# A nanobody against an LTD domain-containing protein

Target, an LTD domain-containing protein (possibly one domain of it): MRIIAALINPEGHDYGLESVTLLNTTPDSLDLDDWAIVDKNKKRAYLSGSIGAGETLRITLSGKDVQLSNKGGIITLLDRKGLKVDGVSYTKKEASRSGWTMVF

Starting binder, a nanobody: QVQLVETGGGLVQPGGSLRLSCTASGFTFSNYIMTWYRQAPGKQRELVAVIGGNDDRANYTDSVRGRFTISRDNTKNMVYLQMNSLKPEDTAVYYCNVLGMKSWGQGTQVTVSS

Computed backbone of the complex, before any changes:
Amino acid sequence: MRIIAALINPEGHDYGLESVTLLNTTPDSLDLDDWAIVDKNKKRAYLSGSIGAGETLRITLSGKDVQLSNKGGIITLLDRKGLKVDGVSYTKKEASRSGWTMVF
Amino acid sequence: QVQLVETGGGLVQPGGSLRLSCTASGFTFSNYIMTWYRQAPGKQRELVAVIGGNDDRANYTDSVRGRFTISRDNTKNMVYLQMNSLKPEDTAVYYCNVLGMKSWGQGTQVTVSS
Repeated sequence: MRIIAALINPEGHDYGLESVTLLNTTPDSLDLDDWAIVDKNKKRAYLSGSIGAGETLRITLSGKDVQLSNKGGIITLLDRKGLKVDGVSYTKKEASRSGWTMVF
Repeated sequence: QVQLVETGGGLVQPGGSLRLSCTASGFTFSNYIMTWYRQAPGKQRELVAVIGGNDDRANYTDSVRGRFTISRDNTKNMVYLQMNSLKPEDTAVYYCNVLGMKSWGQGTQVTVSS
């Protein structure tokens, strides 16, 4: 599993419109129950459902837990055991463009 | 209707190079993240490369990093994949797509064989 893109600074309301796109790099379908996206402030958005082999899944963030900082930050993916599977970082400059989905 | 047509595949020797092209129509091309995927016989389709819209930031799966280069020309609605130092394990049908779209074109066959 990898984090391949994020919409960090959506146009209009940031709350409820930020997203993270995941890629299943394994040959198997994966169950995402209890997996989590974590922001730089260690807040968690828990995932659910499944992602097929080689598929992408866009995770829309509600804004009630994880918020992607427009001042730069990190995004971490944890598996159901709380182990880090992937992490990406971005700068304030990279986050400054409204409406842009950033590639990692 | 979004339409994506892949061209430029062929037979090449190990160590050789190919350049794939993807022509896009039916949408505002510069707003979208574009991808190349590949599918080898008996394997799942896998992401190869991804390129951002207006900043052309790119990323690659580890197996092709340093050998493949994704690029785009927003004035021509084209995406390219320059493939250098090709290996037999790069043999696959290659597809371009918009990130997150689940429908696929026919792709273009790349065969790396001596």

The site combines target strands carrying Thr21 and Leu23 with a loop from Trp100 to Phe104. The binder's CDR2 lies along that loop, helped by Ile33 of CDR1, while its CDR3 residue Leu99 rests on target Thr21. Numbering is sequential along each chain, without an antibody scheme.

All structures and outcomes here are computed, and none has been checked by experiment.

## D55M

Relative to the starting design, D55M is predicted to bind worse. Binder Asp55 packs against target Trp100, whereas methionine yields no reliable pose. A small polar residue may suit this loop position better. The starting design remains the current lead.

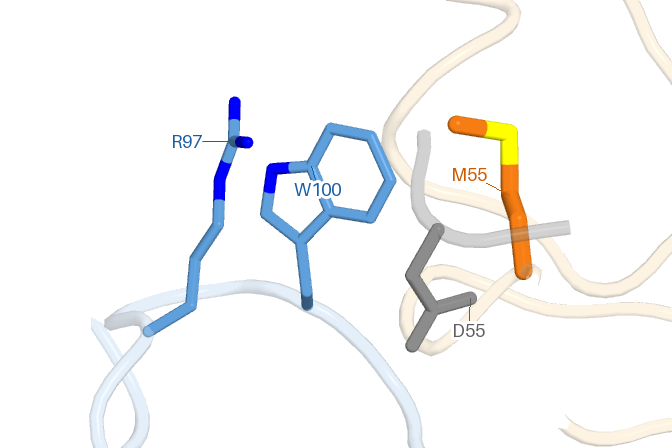
D55M near target Arg97 and Trp100, with the old side chain gray, the new one orange and target residues blue. The close-ups each come from a single predicted structure, whose polar contacts are dashed; the description keeps to bonds found in a majority of the models.

## I33A/G100D/M101H

With I33A/G100D/M101H, predicted binding rises sharply. Binder Gly100 only grazes target Thr56, but Asp100 hydrogen-bonds to target Thr21 and packs against Tyr15 and Arg58. Binder Ala33 keeps target Thr101 and releases Val103, while the new His101 merely brushes target Tyr15.

Binder Asn31, Tyr37 and Gln44 also gain hydrogen bonds, to target Thr101, Thr56 and Glu55 respectively. This candidate cannot separate the three swaps, and all are carried forward.

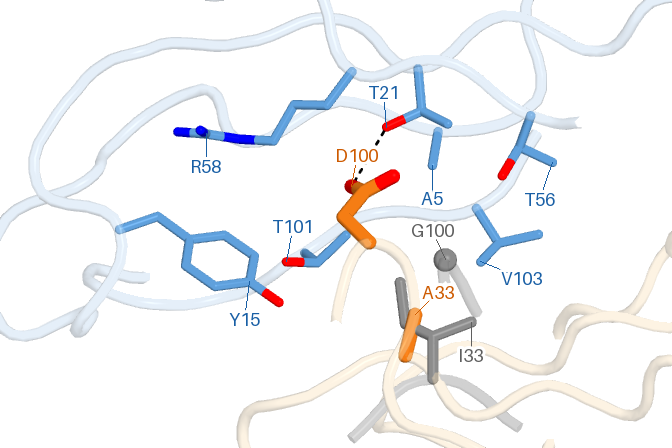
I33A and G100D with target Tyr15, Thr21, Arg58, Thr101 and Val103.

## G53P

With G53P, the binder ranks above the current lead in predicted binding. Binder Gly53 hardly reaches target Trp100 and Thr101, while proline packs on both. Its ring offers nonpolar surface and may stiffen CDR2, apparently outweighing lost backbone hydrogen bonds from binder Asn31 and Leu99. The swap is kept.

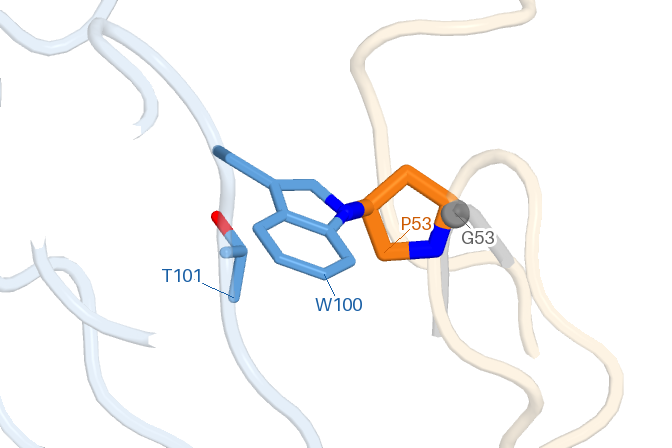
G53P beside target Trp100 and Thr101.

## N31Y/Y32N/D100Y

The N31Y/Y32N/D100Y variant is predicted to bind less well. Binder Tyr31 packs on target Trp100 and makes a backbone hydrogen bond with Thr101, and binder Tyr100 still hydrogen-bonds to target Thr21. However, binder Asn32 loses the tyrosine's contacts with target His13 and Asp14. That loss or the missing charge at binder position 100 could be responsible. The current lead stands.

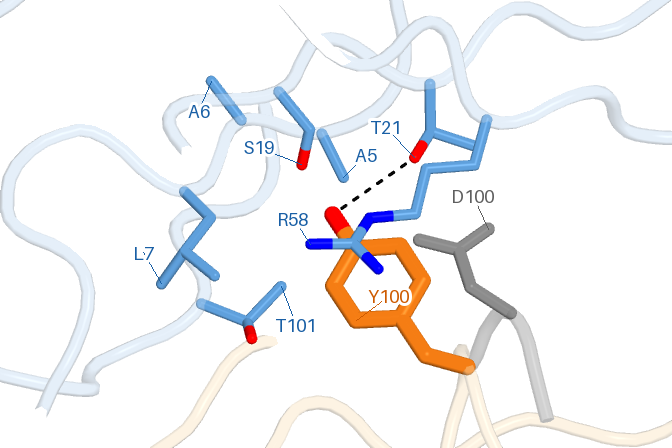
D100Y with target Ala5, Thr21, Arg58 and Thr101.

## L99A

Against the current lead, L99A is predicted to bind far worse. Binder Leu99 packs on target Thr21, and trimming it to alanine leaves no dependable pose. The leucine's bulk seems to anchor CDR3 on the strand, and it stays.

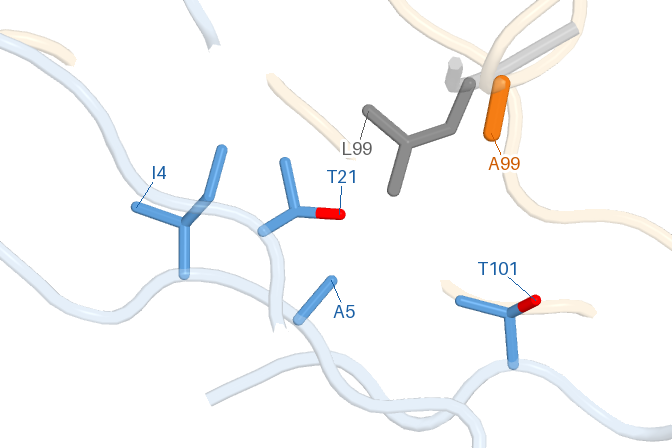
L99A with target Ile4, Ala5, Thr21 and Thr101.

## D100S

Making D100S lowers expected binding steeply. Binder Asp100 hydrogen-bonds to target Thr21 and lies against Arg58, but serine gives no trustworthy pose. A short, neutral hydroxyl apparently cannot replace a carboxylate beside that arginine. The swap is dropped.

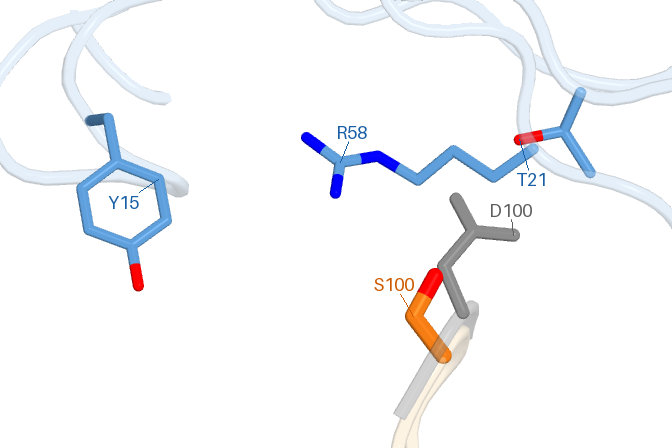
D100S with target Tyr15, Thr21 and Arg58.

## N31G/G52K/L99P

N31G/G52K/L99P places the binder below the current lead in modelled binding. The nanobody adopts a different pose, with its Pro99 on target Leu23 and Thr25 instead of Thr21. Binder Lys52 meets target Ala53 and Gly54, and binder Gly31 makes no lasting contact. With the whole interface rearranged, no single swap can be blamed, and none is kept.

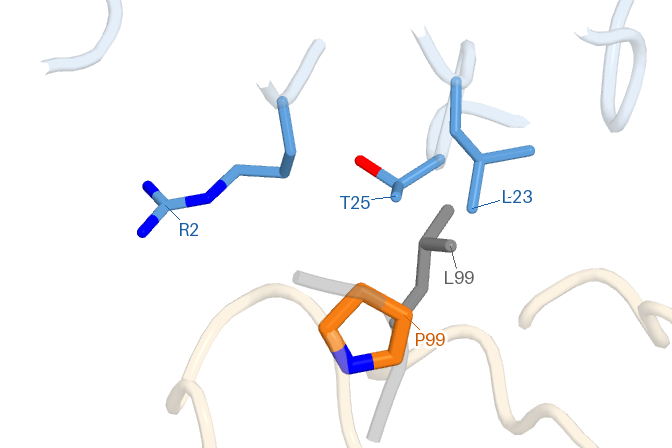
L99P near target Arg2, Leu23 and Thr25, with the old binder laid onto the new pose.

## N59Q

The N59Q variant is expected to bind about equally well. Both binder amides hydrogen-bond to the backbone of target Phe104. Glutamine adds packing there, while binder Gln44 loses a hydrogen bond to target Ala53. The extra methylene brings no evident net gain, so the current lead is unchanged.

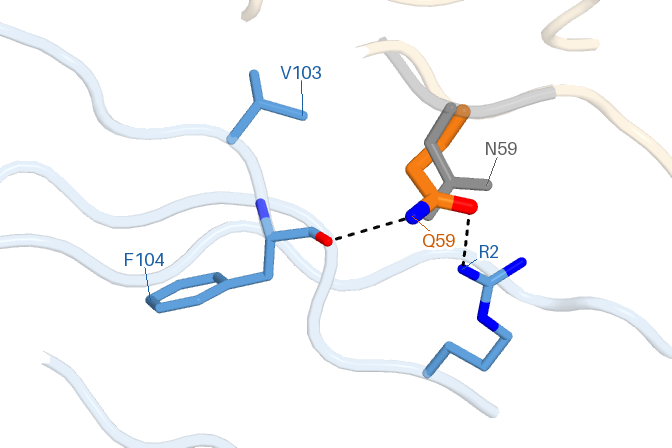
N59Q with target Arg2, Val103 and Phe104.

## D100G

Relative to the current lead, D100G is predicted to bind much worse. Binder Gly100 only skims target Tyr15, and the contacts with target Thr21 and Arg58 vanish. This lone reversal suggests that the aspartate supplied an important part of the earlier triple swap's gain. Asp100 stays.

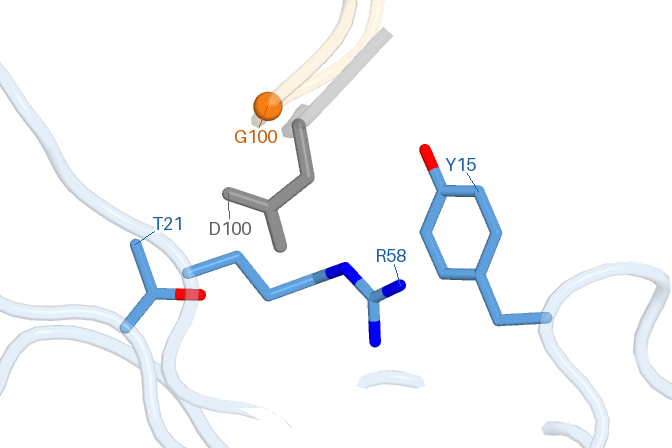
D100G with target Tyr15, Thr21 and Arg58.

## Y32R

With Y32R, modelled binding goes up. Binder Tyr32 packs on target His13 and hydrogen-bonds to Asp14, yet arginine touches both only lightly, so the local contacts do not explain the gain. A positive charge near target Asp14 may help, as may the restored backbone hydrogen bond between binder Asn31 and target Thr101. This becomes the current lead.

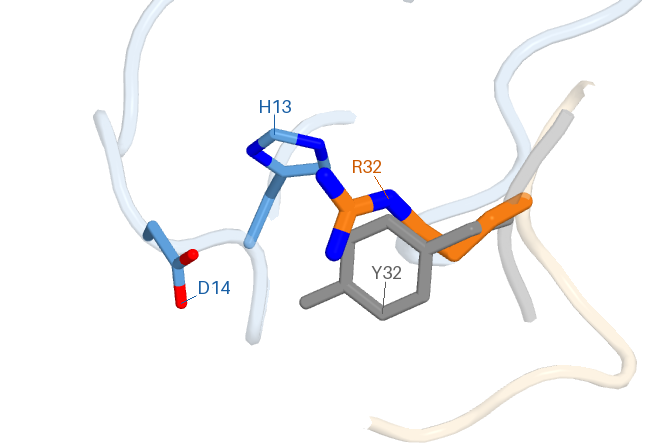
Y32R beside target His13 and Asp14.

## N31R/R32K/G52R

With N31R/R32K/G52R, the binder is expected to rank far below the current lead. No credible pose emerges. Binder Asn31 had fitted against target Gly99, Trp100 and Thr101, and binder Gly52 had just reached Val103. Two added arginines may crowd this loop, though their effects cannot be separated from that of Lys32. The candidate is set aside.

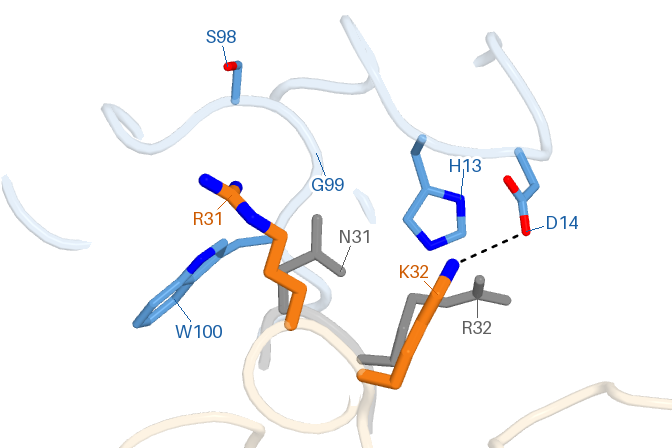
N31R and R32K with target His13, Asp14, Gly99 and Trp100.

## A33V/I51L/L99E

The A33V/I51L/L99E variant is predicted to bind far more weakly. Binder Val33 and Leu51 keep their predecessors' contacts, while Glu99 trades packing on target Thr21 for a hydrogen bond. The pose shifts, and binder Asn31 loses target Trp100 and Thr101. A charge in place of the leucine is a plausible but unisolated cause. None of the swaps is kept.

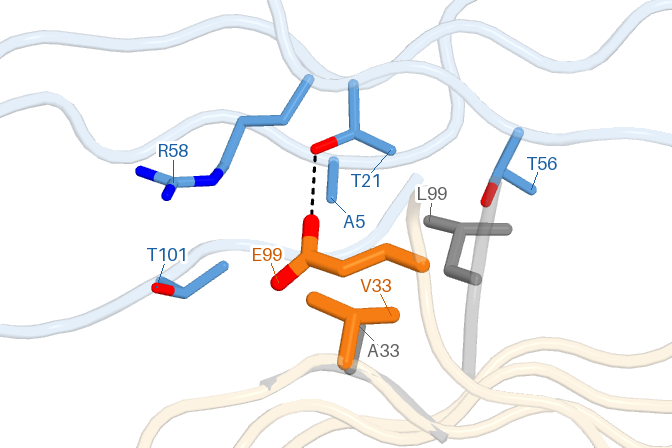
L99E and A33V with target Thr21, Thr56, Arg58 and Thr101, the old binder laid onto the new pose.

## R57K/N59M/K102N

Compared with the current lead, R57K/N59M/K102N is predicted to bind better. Binder Lys57 packs on target Val103 as well as Phe104. Binder Met59 gives up the hydrogen bond to target Phe104 and packs on Arg2 and Ile4, while binder position 102 stays clear of the target. Broader nonpolar contact may explain the joint gain, and all three swaps are carried forward.

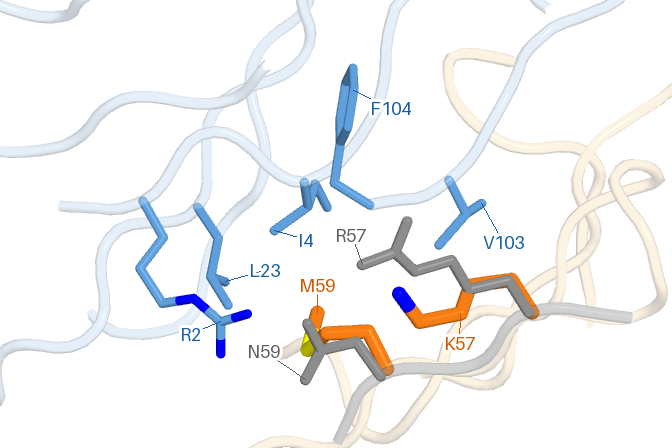
N59M and R57K with target Arg2, Ile4, Val103 and Phe104.

## R32K/L99I/D100N

Introducing R32K/L99I/D100N reduces predicted binding. In the current lead, binder Arg32 now hydrogen-bonds to target His13 and forms a salt bridge with Asp14. Lysine holds neither, so charge alone seems insufficient. Binder Ile99 and Asn100 still contact target Thr21, but Asn100 lacks the aspartate's charge and its backbone hydrogen bond to target Tyr15. The cause may be shared, and the current lead stands.

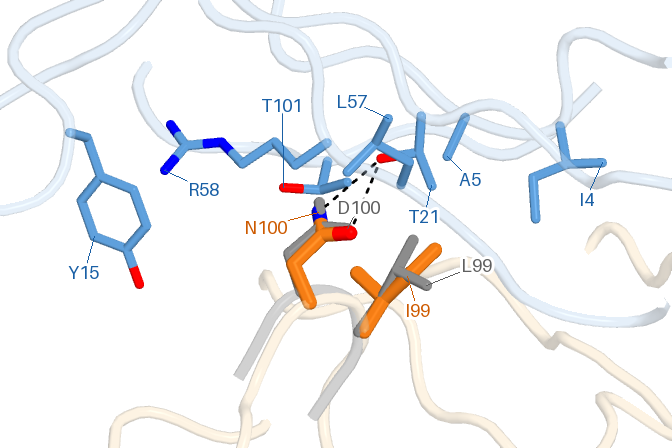
D100N and L99I with target Ala5, Tyr15, Thr21 and Arg58.

## L99M

With L99M, the binder ranks below the current lead in computed binding. Binder Met99 keeps target Thr21 and adds Ala5 and Thr101, so lost contact does not account for the result. Leucine's branched, less flexible shape may simply fit better, and it is retained.

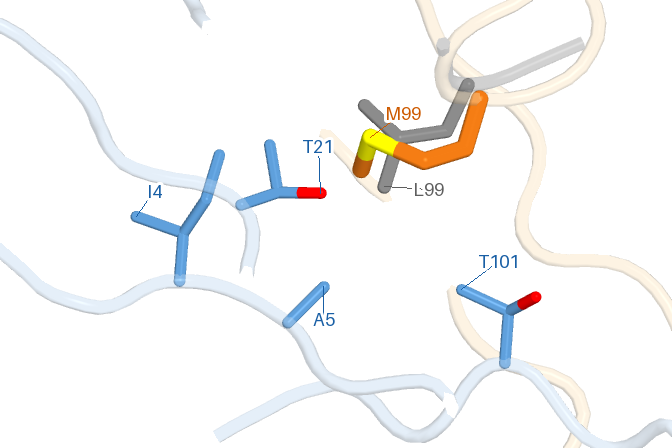
L99M with target Ile4, Ala5, Thr21 and Thr101.

## G52R

The G52R variant is expected to bind the target worse. Where binder Gly52 grazes target Val103, arginine forms a salt bridge with Glu94, packs on Met102 and Val103, and hydrogen-bonds to the Val103 backbone. Meanwhile, binder Asn31 and Pro53 lose contacts with target Thr101, and binder Asn54 loses target Met102. The large side chain seems to displace its neighbours, and glycine stays.

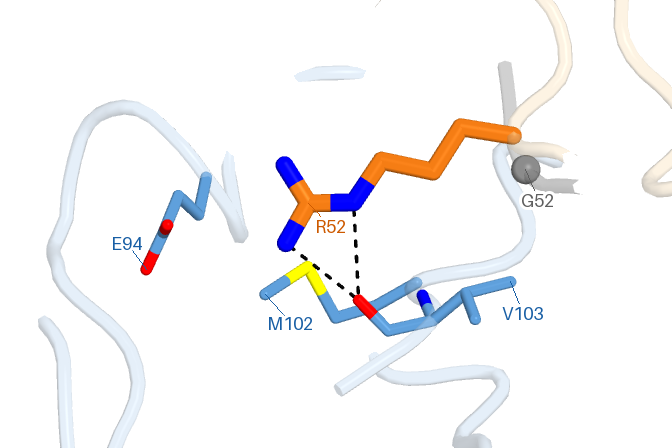
G52R with target Glu94, Met102 and Val103.

## What the target asks of a binder

The best design carries Y32R/I33A/G53P/R57K/N59M/G100D/M101H/K102N and is predicted to bind far better than the starting design, with a confidently modelled interface.

Final binder: QVQLVETGGGLVQPGGSLRLSCTASGFTFSNRAMTWYRQAPGKQRELVAVIGPNDDKAMYTDSVRGRFTISRDNTKNMVYLQMNSLKPEDTAVYYCNVLDHNSWGQGTQVTVSS

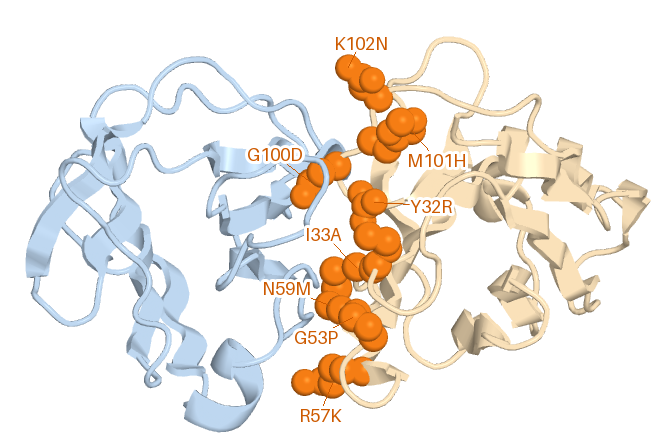
The final complex, with the target pale blue, the binder pale orange and side chains that differ from the start as orange spheres.

The predictions favor a pair of CDR3 anchors on target Thr21: leucine at binder position 99 for packing, and aspartate at 100 for a hydrogen bond beside target Arg58. Shrinking either is very costly in the models, and even methionine falls short of leucine.

Along the target's Gly99 to Phe104 loop, they favor compact binder residues, with glycine at 52, proline at 53 and aspartate kept at 55. Binder Asn31, Ala33 and Asn54 complete that surface, though none is tested alone. At binder position 32, arginine is preferred, facing target His13 and Asp14. Binder Lys57 and Met59, supported only as part of a group, extend packing to target Phe104, Arg2 and Ile4, while framework Tyr37, Gln44 and Leu47 hold the target's Gly52 to Thr56 stretch.

The predictions discourage long basic side chains at binder position 52, replacement of either CDR3 anchor, and new contacts gained at the expense of neighbouring ones.